User: The target is a putative 3-methyladenine DNA glycosylase from Corynebacterium jeikeium: MDRSAQRIDFTQPADVVAPLLLGAVLRHGGVAIELTEVEAYLGTADEASHAFNGPTPRCEVMFGPPQHLYVYASYGIHRAGNLVCSPDGEAGGVLLRAGKIIEGLDIARARRGSKPADEALARGPGNLGAALGLNLDLNGSAVDQVFSGAGDSSPTSAPFTLTPRTAIPEITRGKRIGISKNADALLRFWVPGDRSVSSPRGRQLGTPLRASS

The starting design is a minibinder of 66 residues: METVELRVPRADLSARPYPYDPDKAAVLLNSEMTVNGERVKAFGYFVLPRSELGDEITVEAKIRRL

Co-folded model of the target and the binder:
């Protein structure tokens, strides 16, 4: 029995936060996504990070307060979402790569069209962003953590809510997808075998990771 | 990566309202400059009271040799 979901400390580095996000539920605009695949970007220490060369208008949100959303434009009409980590003034972020739609399936379907199966609606960072309704105006939005059993949070005060997991999933880690710099770092985390994961055929390295318990 | 104390003219920084506290500014440094005779990239993100922004701002910036 889980006594209570533990609050996630977003002041920690992205590689500490990222595995804690698997099984957590991110909500916006009537859509709830249970996260199943994420990637950590370590800011100025990480050549793959948008923040590697310091703050720019594009990525300055990554250097700001943690527990906020960083939204950027990717190819085409896609928007990718990241949860900001590390103390204010230090860059770090967790890219949201995949999840399962657990609420608002009709809303996510309307955004994604009739072709994808339900488990594919939020498979991939662009698809997740589309399913959740991300746009650039949401860049820098606060993310409030809410807890079902003892919560008295006001959900109307923040555009996004995050419910930490109550059950610890099996977690594995491997190389990040679609990058050429710092490509060997094992900073992608996913729930092995979950059909929402964007790259089930990707190389798996190491022993499955369990969240600190 | 080395952190150094720099005095930077306000004109060489990007300052904008801090979106989470109206009494503060977000001050961005991302410039190439010469420090101790070497060309470096100097960068940082600082949250400062707007009332304390002067003509020069002393910051603890990170530097990376070019």
């Amino acid at each position: 029995m889980d006594r209570s979901a533990q609050r996630i400390d977003f002041t920690q580095p992205a590689d500490v936060v990222a595995p804690l996000l698997l099984g957590a539920v991110l909500r916006h605009g009537g859509v709830a996504i249970e996260l199943t695949e994420v990637e950590a970007y370590l800011g100025t220490a990480d050549e793959a990070s948008h923040a590697f060369n310091g703050p720019t208008p594009r990525c300055e949100v990554m250097f700001g307060p943690p527990q906020h959303l960083y939204v950027y434009a990717s190819y085409g009409i896609h928007r990718a979402g990241n949860l900001v980590c590390s103390p204010d003034g230090e860059a770090g972020g967790v890219l949201l790569r995949a999840g399962k739609i657990i609420e608002g399936l009709d809303i996510a379907r309307a955004r994604r069209g009739s072709k994808p199966a339900d488990e594919a609606l939020a498979r991939g960072p662009g698809n997740l962003g589309a399913a959740l309704g991300l746009n650039l105006d949401l860049n820098g939005s606060a993310v409030d953590q809410v807890f079902s059993g003892a919560g008295d949070s006001s959900p109307t005060s923040a555009p996004f809510t995050l419910t930490p997991r109550t059950a610890i999933p099996e977690i594995t880690r491997g190389k990040r997808i679609g990058i050429s710099k710092n490509a060997d770092a094992l900073l992608r985390f996913w729930v092995p075998g979950d059909r929402s994961v964007s790259s089930p055929r990707g190389r798996q390295l190491g022993t499955p990771l369990r969240a600190s318990s | 990566m080395e952190t150094v104390e720099l005095r930077v003219p306000r004109a060489d920084l990007s300052a904008r309202p801090y979106p989470y506290d109206p009494d503060k500014a977000a001050v961005l440094l991302n410039s190439e400059m010469t420090v101790n005779g070497e060309r470096v990239k100097a960068f940082g993100y600082f949250v400062l009271p707007r009332s304390e922004l002067g003509d020069e701002i002393t910051v603890e910036a990170k530097i990376r040799r070019l």

Where do they meet?

Model: The binder's strands and loops lie against a site made mostly of target loops, including T44, F52 to P55, G64 and P65, with helical E60 and F63 and strand residue H68 alongside. All structures and effects on binding described here are computed, not measured. Each variant is made from, and compared with, the best design so far, called the parent sequence.

User: Binder R64 packs against target F52 and hydrogen-bonds to N53 and the backbone of T44 and F52. How does R64Y compare with the parent sequence in predicted affinity?

Model: It is predicted to fall far short, and the binder cannot be placed reliably. Arginine offers several hydrogen-bond donors on a long, flexible arm, an arrangement that tyrosine probably cannot reproduce against these loops.

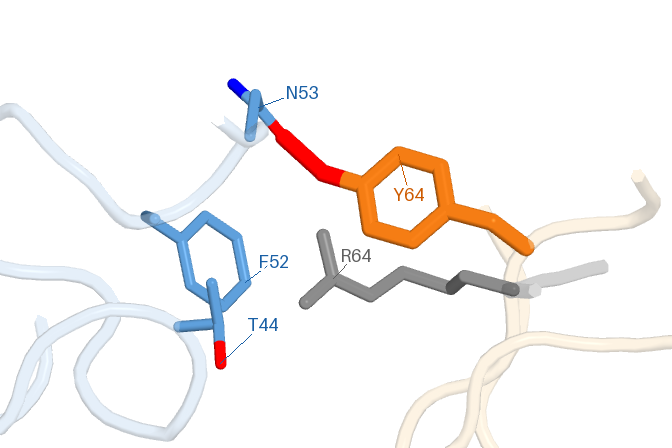
R64Y is shown with the old side chain in gray, the new one in orange, and target T44, F52 and N53 in blue. Throughout, dashed lines are the polar contacts of just the one model drawn; the text follows the consensus of the predictions, so the two can differ.

User: Binder L28 rests on target P55 and E60. L28W would impair predicted recognition of the target. True?

Model: Not true; modelled recognition stays steady, and the parent sequence is kept. Tryptophan touches the same residues, with some shifts elsewhere in the interface. There seems to be room for a large ring, but no reward for it.

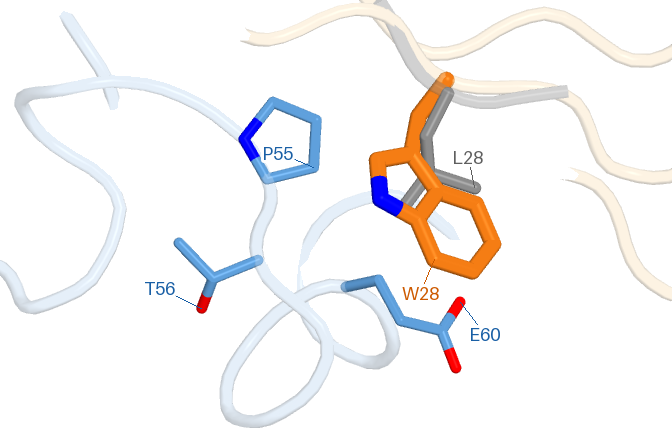
L28W is shown with target P55, T56 and E60.

User: Is it true that L28V, shrinking that same leucine, would leave predicted binding unaffected?

Model: Yes, essentially unaffected in the model, so leucine stays. Valine still reaches target P55 and E60, suggesting that hydrophobic side chains of quite different sizes can cover this patch.

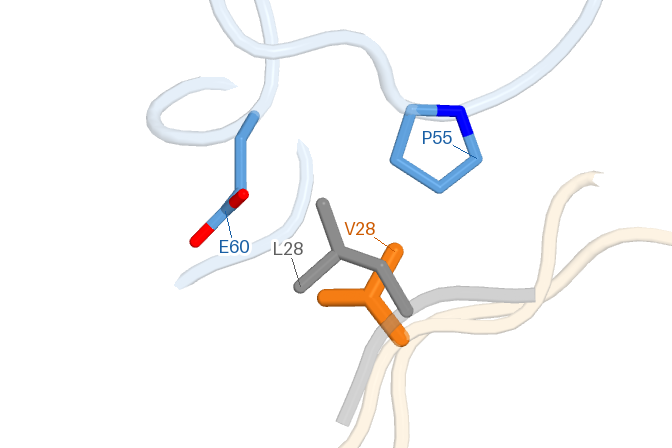
L28V is shown with target P55 and E60.

User: Binder V47 grazes target D88, while binder L48 has no lasting contact. How does V47A/L48I compare?

Model: It slightly outperforms the parent sequence in predicted affinity and takes its place. Neither new residue steadily touches the target. Binder Y45 gains packing against target E60, and binder Y20 loses its hydrogen bond to the backbone of target G140. The benefit may be indirect, and neither mutation can be credited alone.

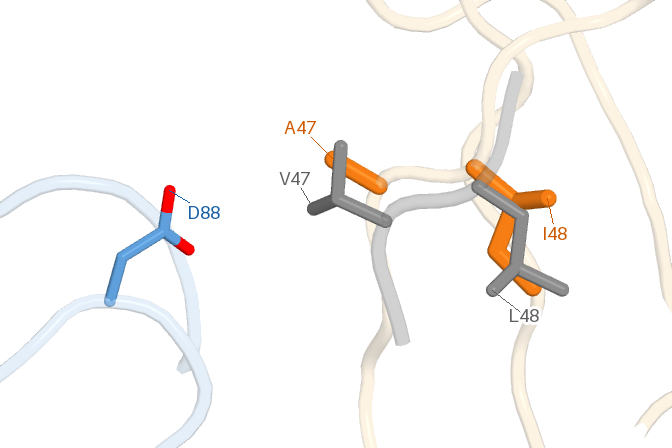
V47A/L48I is shown with target D88.

User: Binder R16 forms a salt bridge with target E60, and binder Y20 lies against target P65 and H68. R16H/Y20K would impair predicted recognition. True?

Model: Not true; it is expected to hold steady, and the pair is not adopted. Histidine hydrogen-bonds to and packs against target E60, while lysine lies along P65 and H68. Each replacement plausibly preserves enough of the old residue's role.

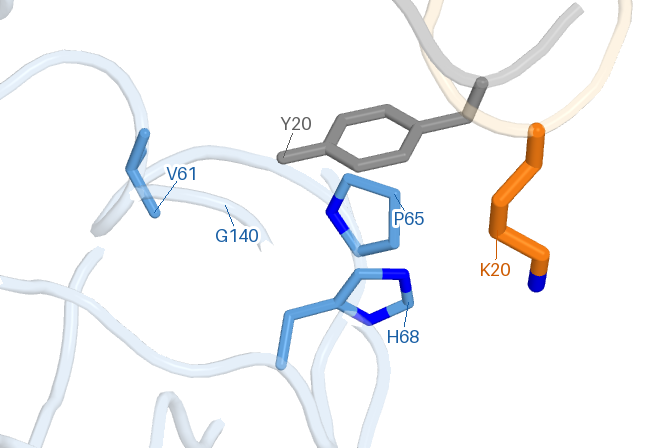
Y20K is shown with target V61, P65, H68 and G140.

User: Binder N30 touches target G54 and hydrogen-bonds to the backbone of N53 and P55. Would N30T leave predicted binding unaffected?

Model: Yes, computed binding is about the same, and asparagine stays. Threonine keeps only the bond to target N53. New contacts elsewhere, including a hydrogen bond from binder Y45 to target E60, may make up the difference.

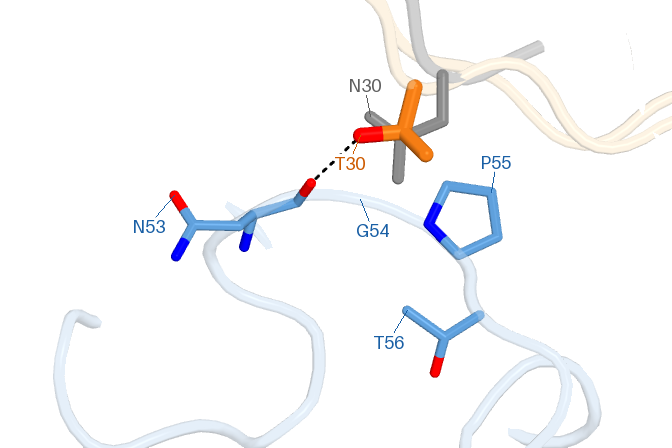
N30T is shown with target N53, G54, P55 and T56.

User: Y20D/N30R changes both the tyrosine on target P65 and H68 and the asparagine on the N53 to P55 loop. How does it compare?

Model: Its predicted affinity falls far below that of the parent sequence, and no dependable binding arrangement emerges. Aspartate may be too short and charged to replace the ring, or arginine too long for the loop, but their effects cannot be separated.

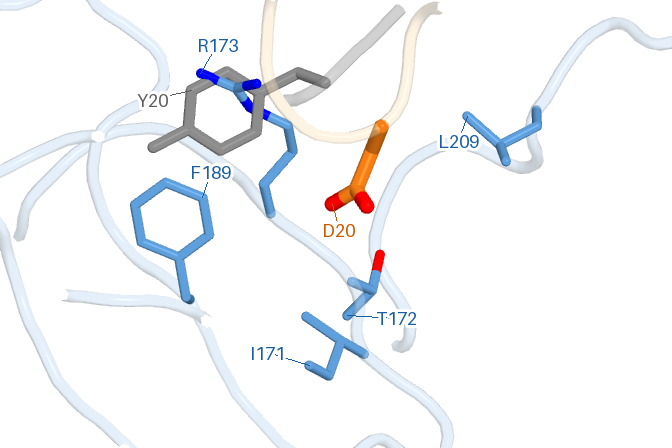
Y20D is shown with target I171, T172, R173, F189 and L209.

User: Binder K62 only brushes target T44 and E90. K62P would impair predicted recognition. True?

Model: True, modelled recognition is severely impaired, leaving the binder's placement uncertain. This position lies in a strand, where proline removes a backbone hydrogen-bond donor and restricts the chain. It probably distorts the strand that also carries binder R64.

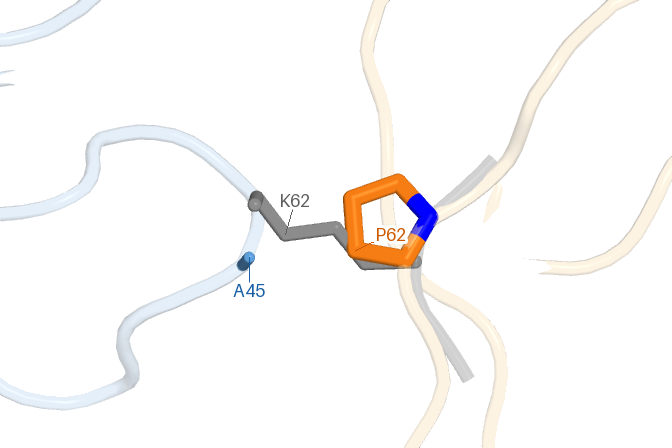
K62P is shown with target A45.

User: Binder Y45 sits against target E60, F63 and G64. Is it true that Y45V would leave predicted binding unaffected?

Model: No, binding is predicted to drop, and the modelled complex is too uncertain to assign contacts. Valine suits a strand, but likely lacks the reach and broad face needed to cover this patch.

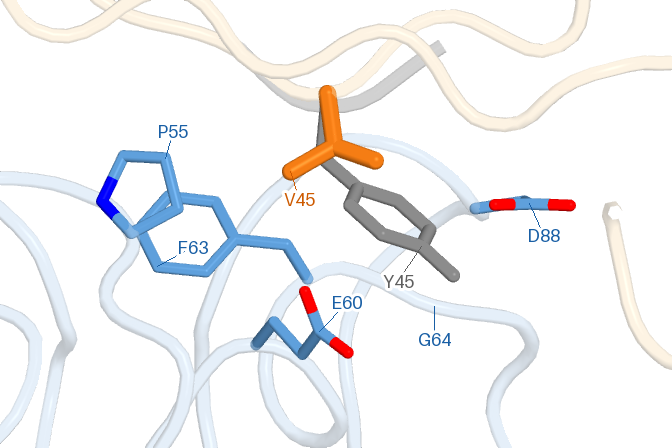
Y45V is shown with target P55, E60, F63, G64 and D88.

User: Returning to binder K62 and its light contact with target T44 and E90, how does K62H compare?

Model: It falls short of the parent sequence in predicted affinity. Histidine skims target T44 but no longer reaches E90. Losing a long, positive side chain near that glutamate may be the cost, and could contribute to the proline result too.

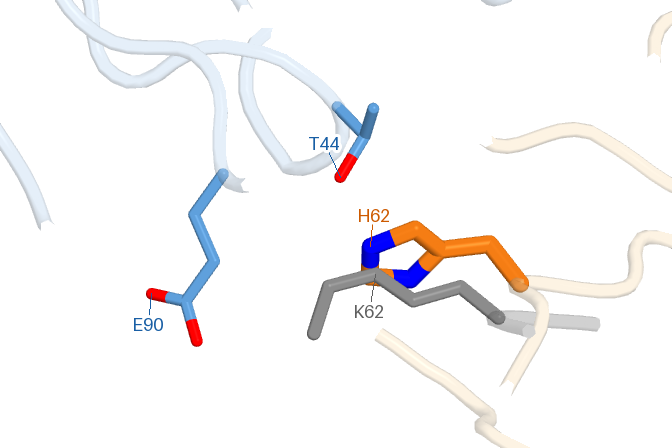
K62H is shown with target T44 and E90.

User: Y20K alone, replacing the ring against target P65 and H68, would impair predicted recognition. True?

Model: Not true; computed recognition stays level, and the parent sequence stands. Lysine keeps contact with target P65, which binder P19 now touches too, but loses H68. Its long hydrocarbon stem may partly stand in for the ring.

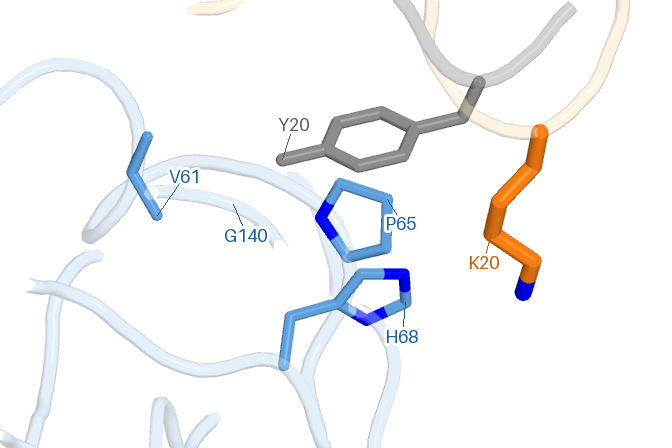
Y20K is shown with target V61, P65, H68 and G140.

User: Binder Y18 hydrogen-bonds to target D88 and, like binder Y20, leans on target P65. Would Y18Q/Y20S leave predicted binding unaffected?

Model: No, binding is expected to drop, and the binder has no well-defined position. Replacing both rings with smaller polar groups probably strips away packing around target P65, though neither mutation can be blamed individually.

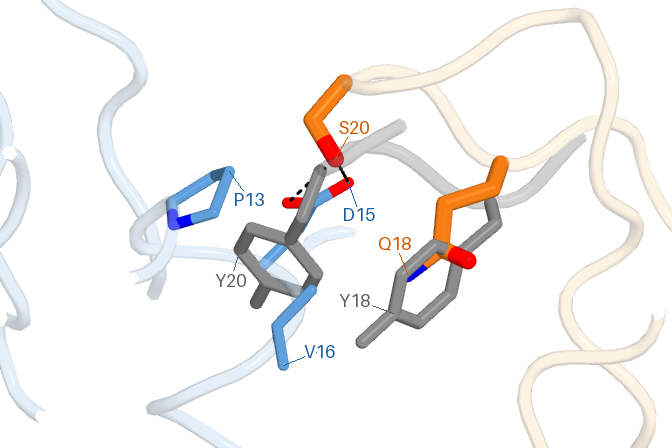
Y18Q/Y20S is shown with target P13, D15 and V16.

User: Binder G44 makes glancing contact with target P55. How does G44I compare?

Model: It closely matches the parent sequence in predicted affinity and is not carried forward. Isoleucine hardly engages target P55 either. Binder N30 gains packing on that proline while binder L28 loses it, and such small exchanges may cancel out.

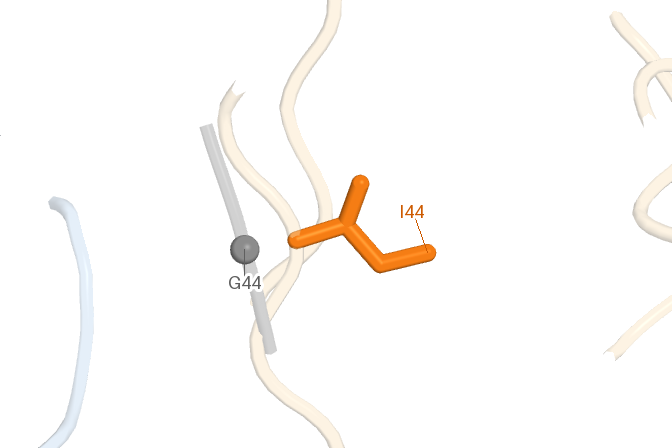
G44I is shown with no target residue close enough to draw.

User: Y20F removes the hydroxyl from the binder ring against target P65 and H68. It would impair predicted recognition. True?

Model: Not true; recognition is predicted to improve greatly, and this becomes the parent sequence. Phenylalanine keeps those contacts and adds target V61 and G140. Binder Y45 gains a hydrogen bond to target E60, while binder Y18 loses its bond to target D88. Without a hydroxyl that needs water or a polar partner, the ring probably settles more snugly into this partly hydrophobic patch.

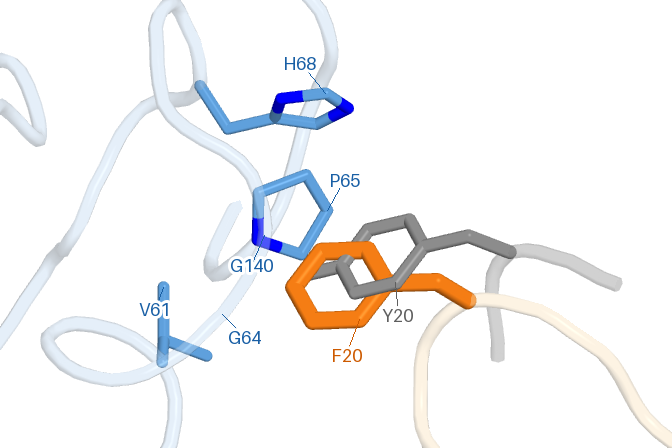
Y20F is shown with target V61, G64, P65, H68 and G140.

User: Binder F20 now touches target V61, P65, H68 and G140. Is it true that F20M would leave predicted binding unaffected?

Model: No, modelled binding drops, so phenylalanine stays. Of those partners, methionine retains only P65. Hydrophobicity alone seems insufficient here, and the flat, rigid shape of the ring likely matters.

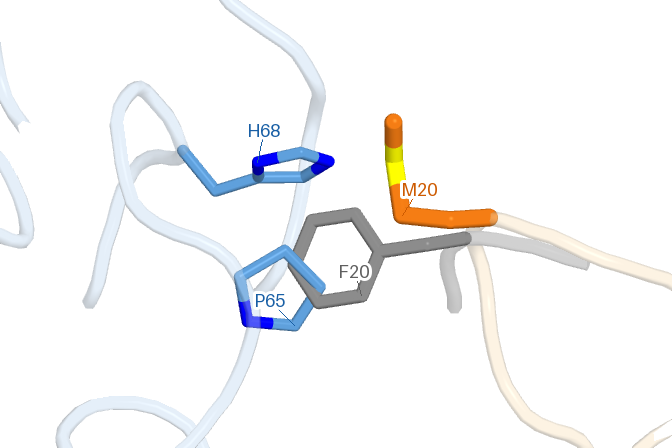
F20M is shown with target P65 and H68.

User: Binder E56 has no persistent contact with the target. How does E56S compare?

Model: It edges ahead in predicted affinity and becomes the parent sequence. Serine makes no lasting contact either, so the contacts do not explain this slight gain.

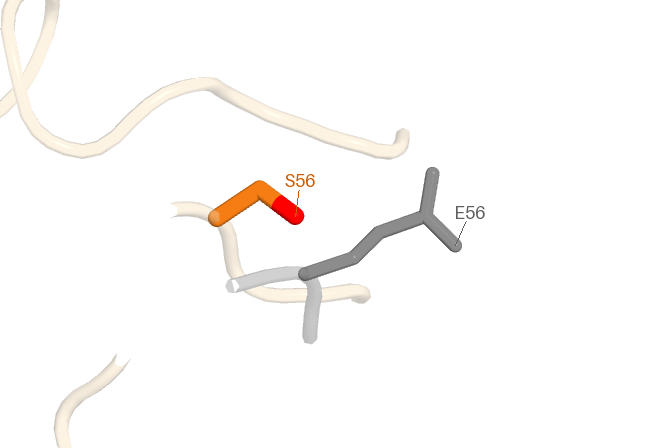
E56S is shown with no target residue close enough to draw.

User: I48L restores the binder's original leucine, at a position that does not steadily touch the target. It would impair predicted recognition. True?

Model: Not true; computed recognition improves slightly, and the mutation is carried forward. Leucine also stays off the target, and binder R16 loses its packing against target E60, neither of which accounts for the gain. Isoleucine appears unnecessary in this background.

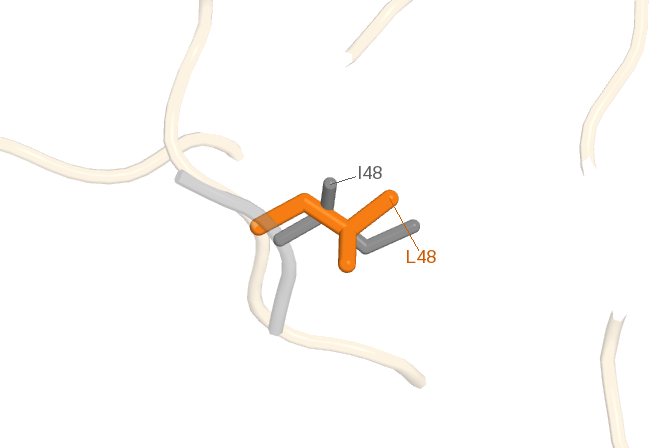
I48L is shown with no target residue close enough to draw.

User: Binder G44 grazes target P55, and binder R64 still packs against target F52 and bonds to the backbone of T44 and F52. Would G44F/R64T leave predicted binding unaffected?

Model: No, binding is predicted to drop sharply. Phenylalanine scarcely meets target P55, and threonine loses the arginine's contacts. Given the R64Y result, that loss is the likelier cause, although the added ring could contribute.

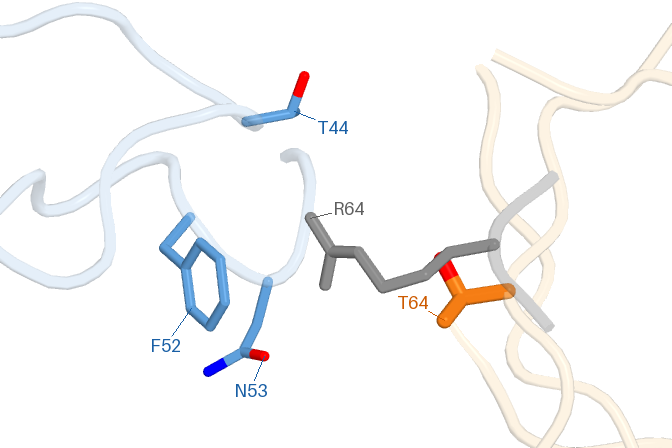
R64T is shown with target T44, F52 and N53.

User: Binder R16 lies against target P57 and keeps its salt bridge with E60. How does R16A compare?

Model: It falls far short of the parent sequence in predicted affinity. Alanine makes no sustained target contact, and binder L28 also loses touch with target P57. Since histidine keeps a hydrogen bond and is tolerated in R16H/Y20K, the need may be for a polar group that reaches target E60, rather than strictly for arginine.

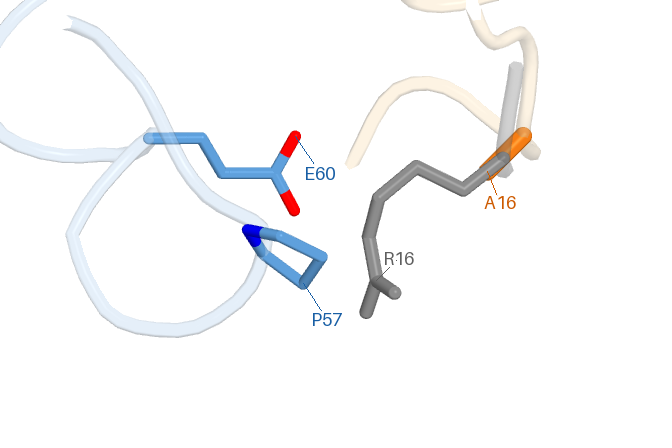
R16A is shown with target P57 and E60.

User: Which design comes out best, and what does this target want from a binder?

Model: The best design carries Y20F/V47A/E56S and is predicted to bind far better than the start, with a confidently modelled interface: METVELRVPRADLSARPYPFDPDKAAVLLNSEMTVNGERVKAFGYFALPRSELGDSITVEAKIRRL

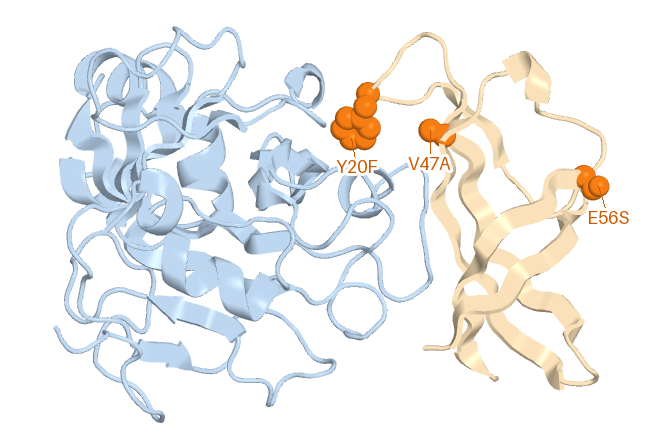
The final complex is shown with the target in pale blue, the binder in pale orange and the side chains of Y20F/V47A/E56S as orange spheres.

The predictions favor aromatic packing combined with polar side chains that reach the target's loop backbone and glutamates. At binder position 20 they prefer phenylalanine, the source of the largest gain, which in the final design lies against target V61, G64, P65, H68 and G140. At position 45 they favor keeping tyrosine, which covers target P55, E60, F63 and G64 and hydrogen-bonds to E60.

Among the binder's polar residues, they favor R64 for the backbone of target T44 and F52, R16 or perhaps another hydrogen-bonding side chain for target E60, and K62, which ends up in a salt bridge with target E90. Other binder positions look more forgiving: 28 accepts valine or tryptophan, 30 accepts threonine and 44 accepts isoleucine, all without a clear gain.

The predictions argue against alanine at binder position 16, methionine in place of F20, valine at 45, tyrosine at 64, and histidine or especially proline at 62. They also disfavor Y20D/N30R, Y18Q/Y20S and G44F/R64T, though that evidence applies only to the pairs.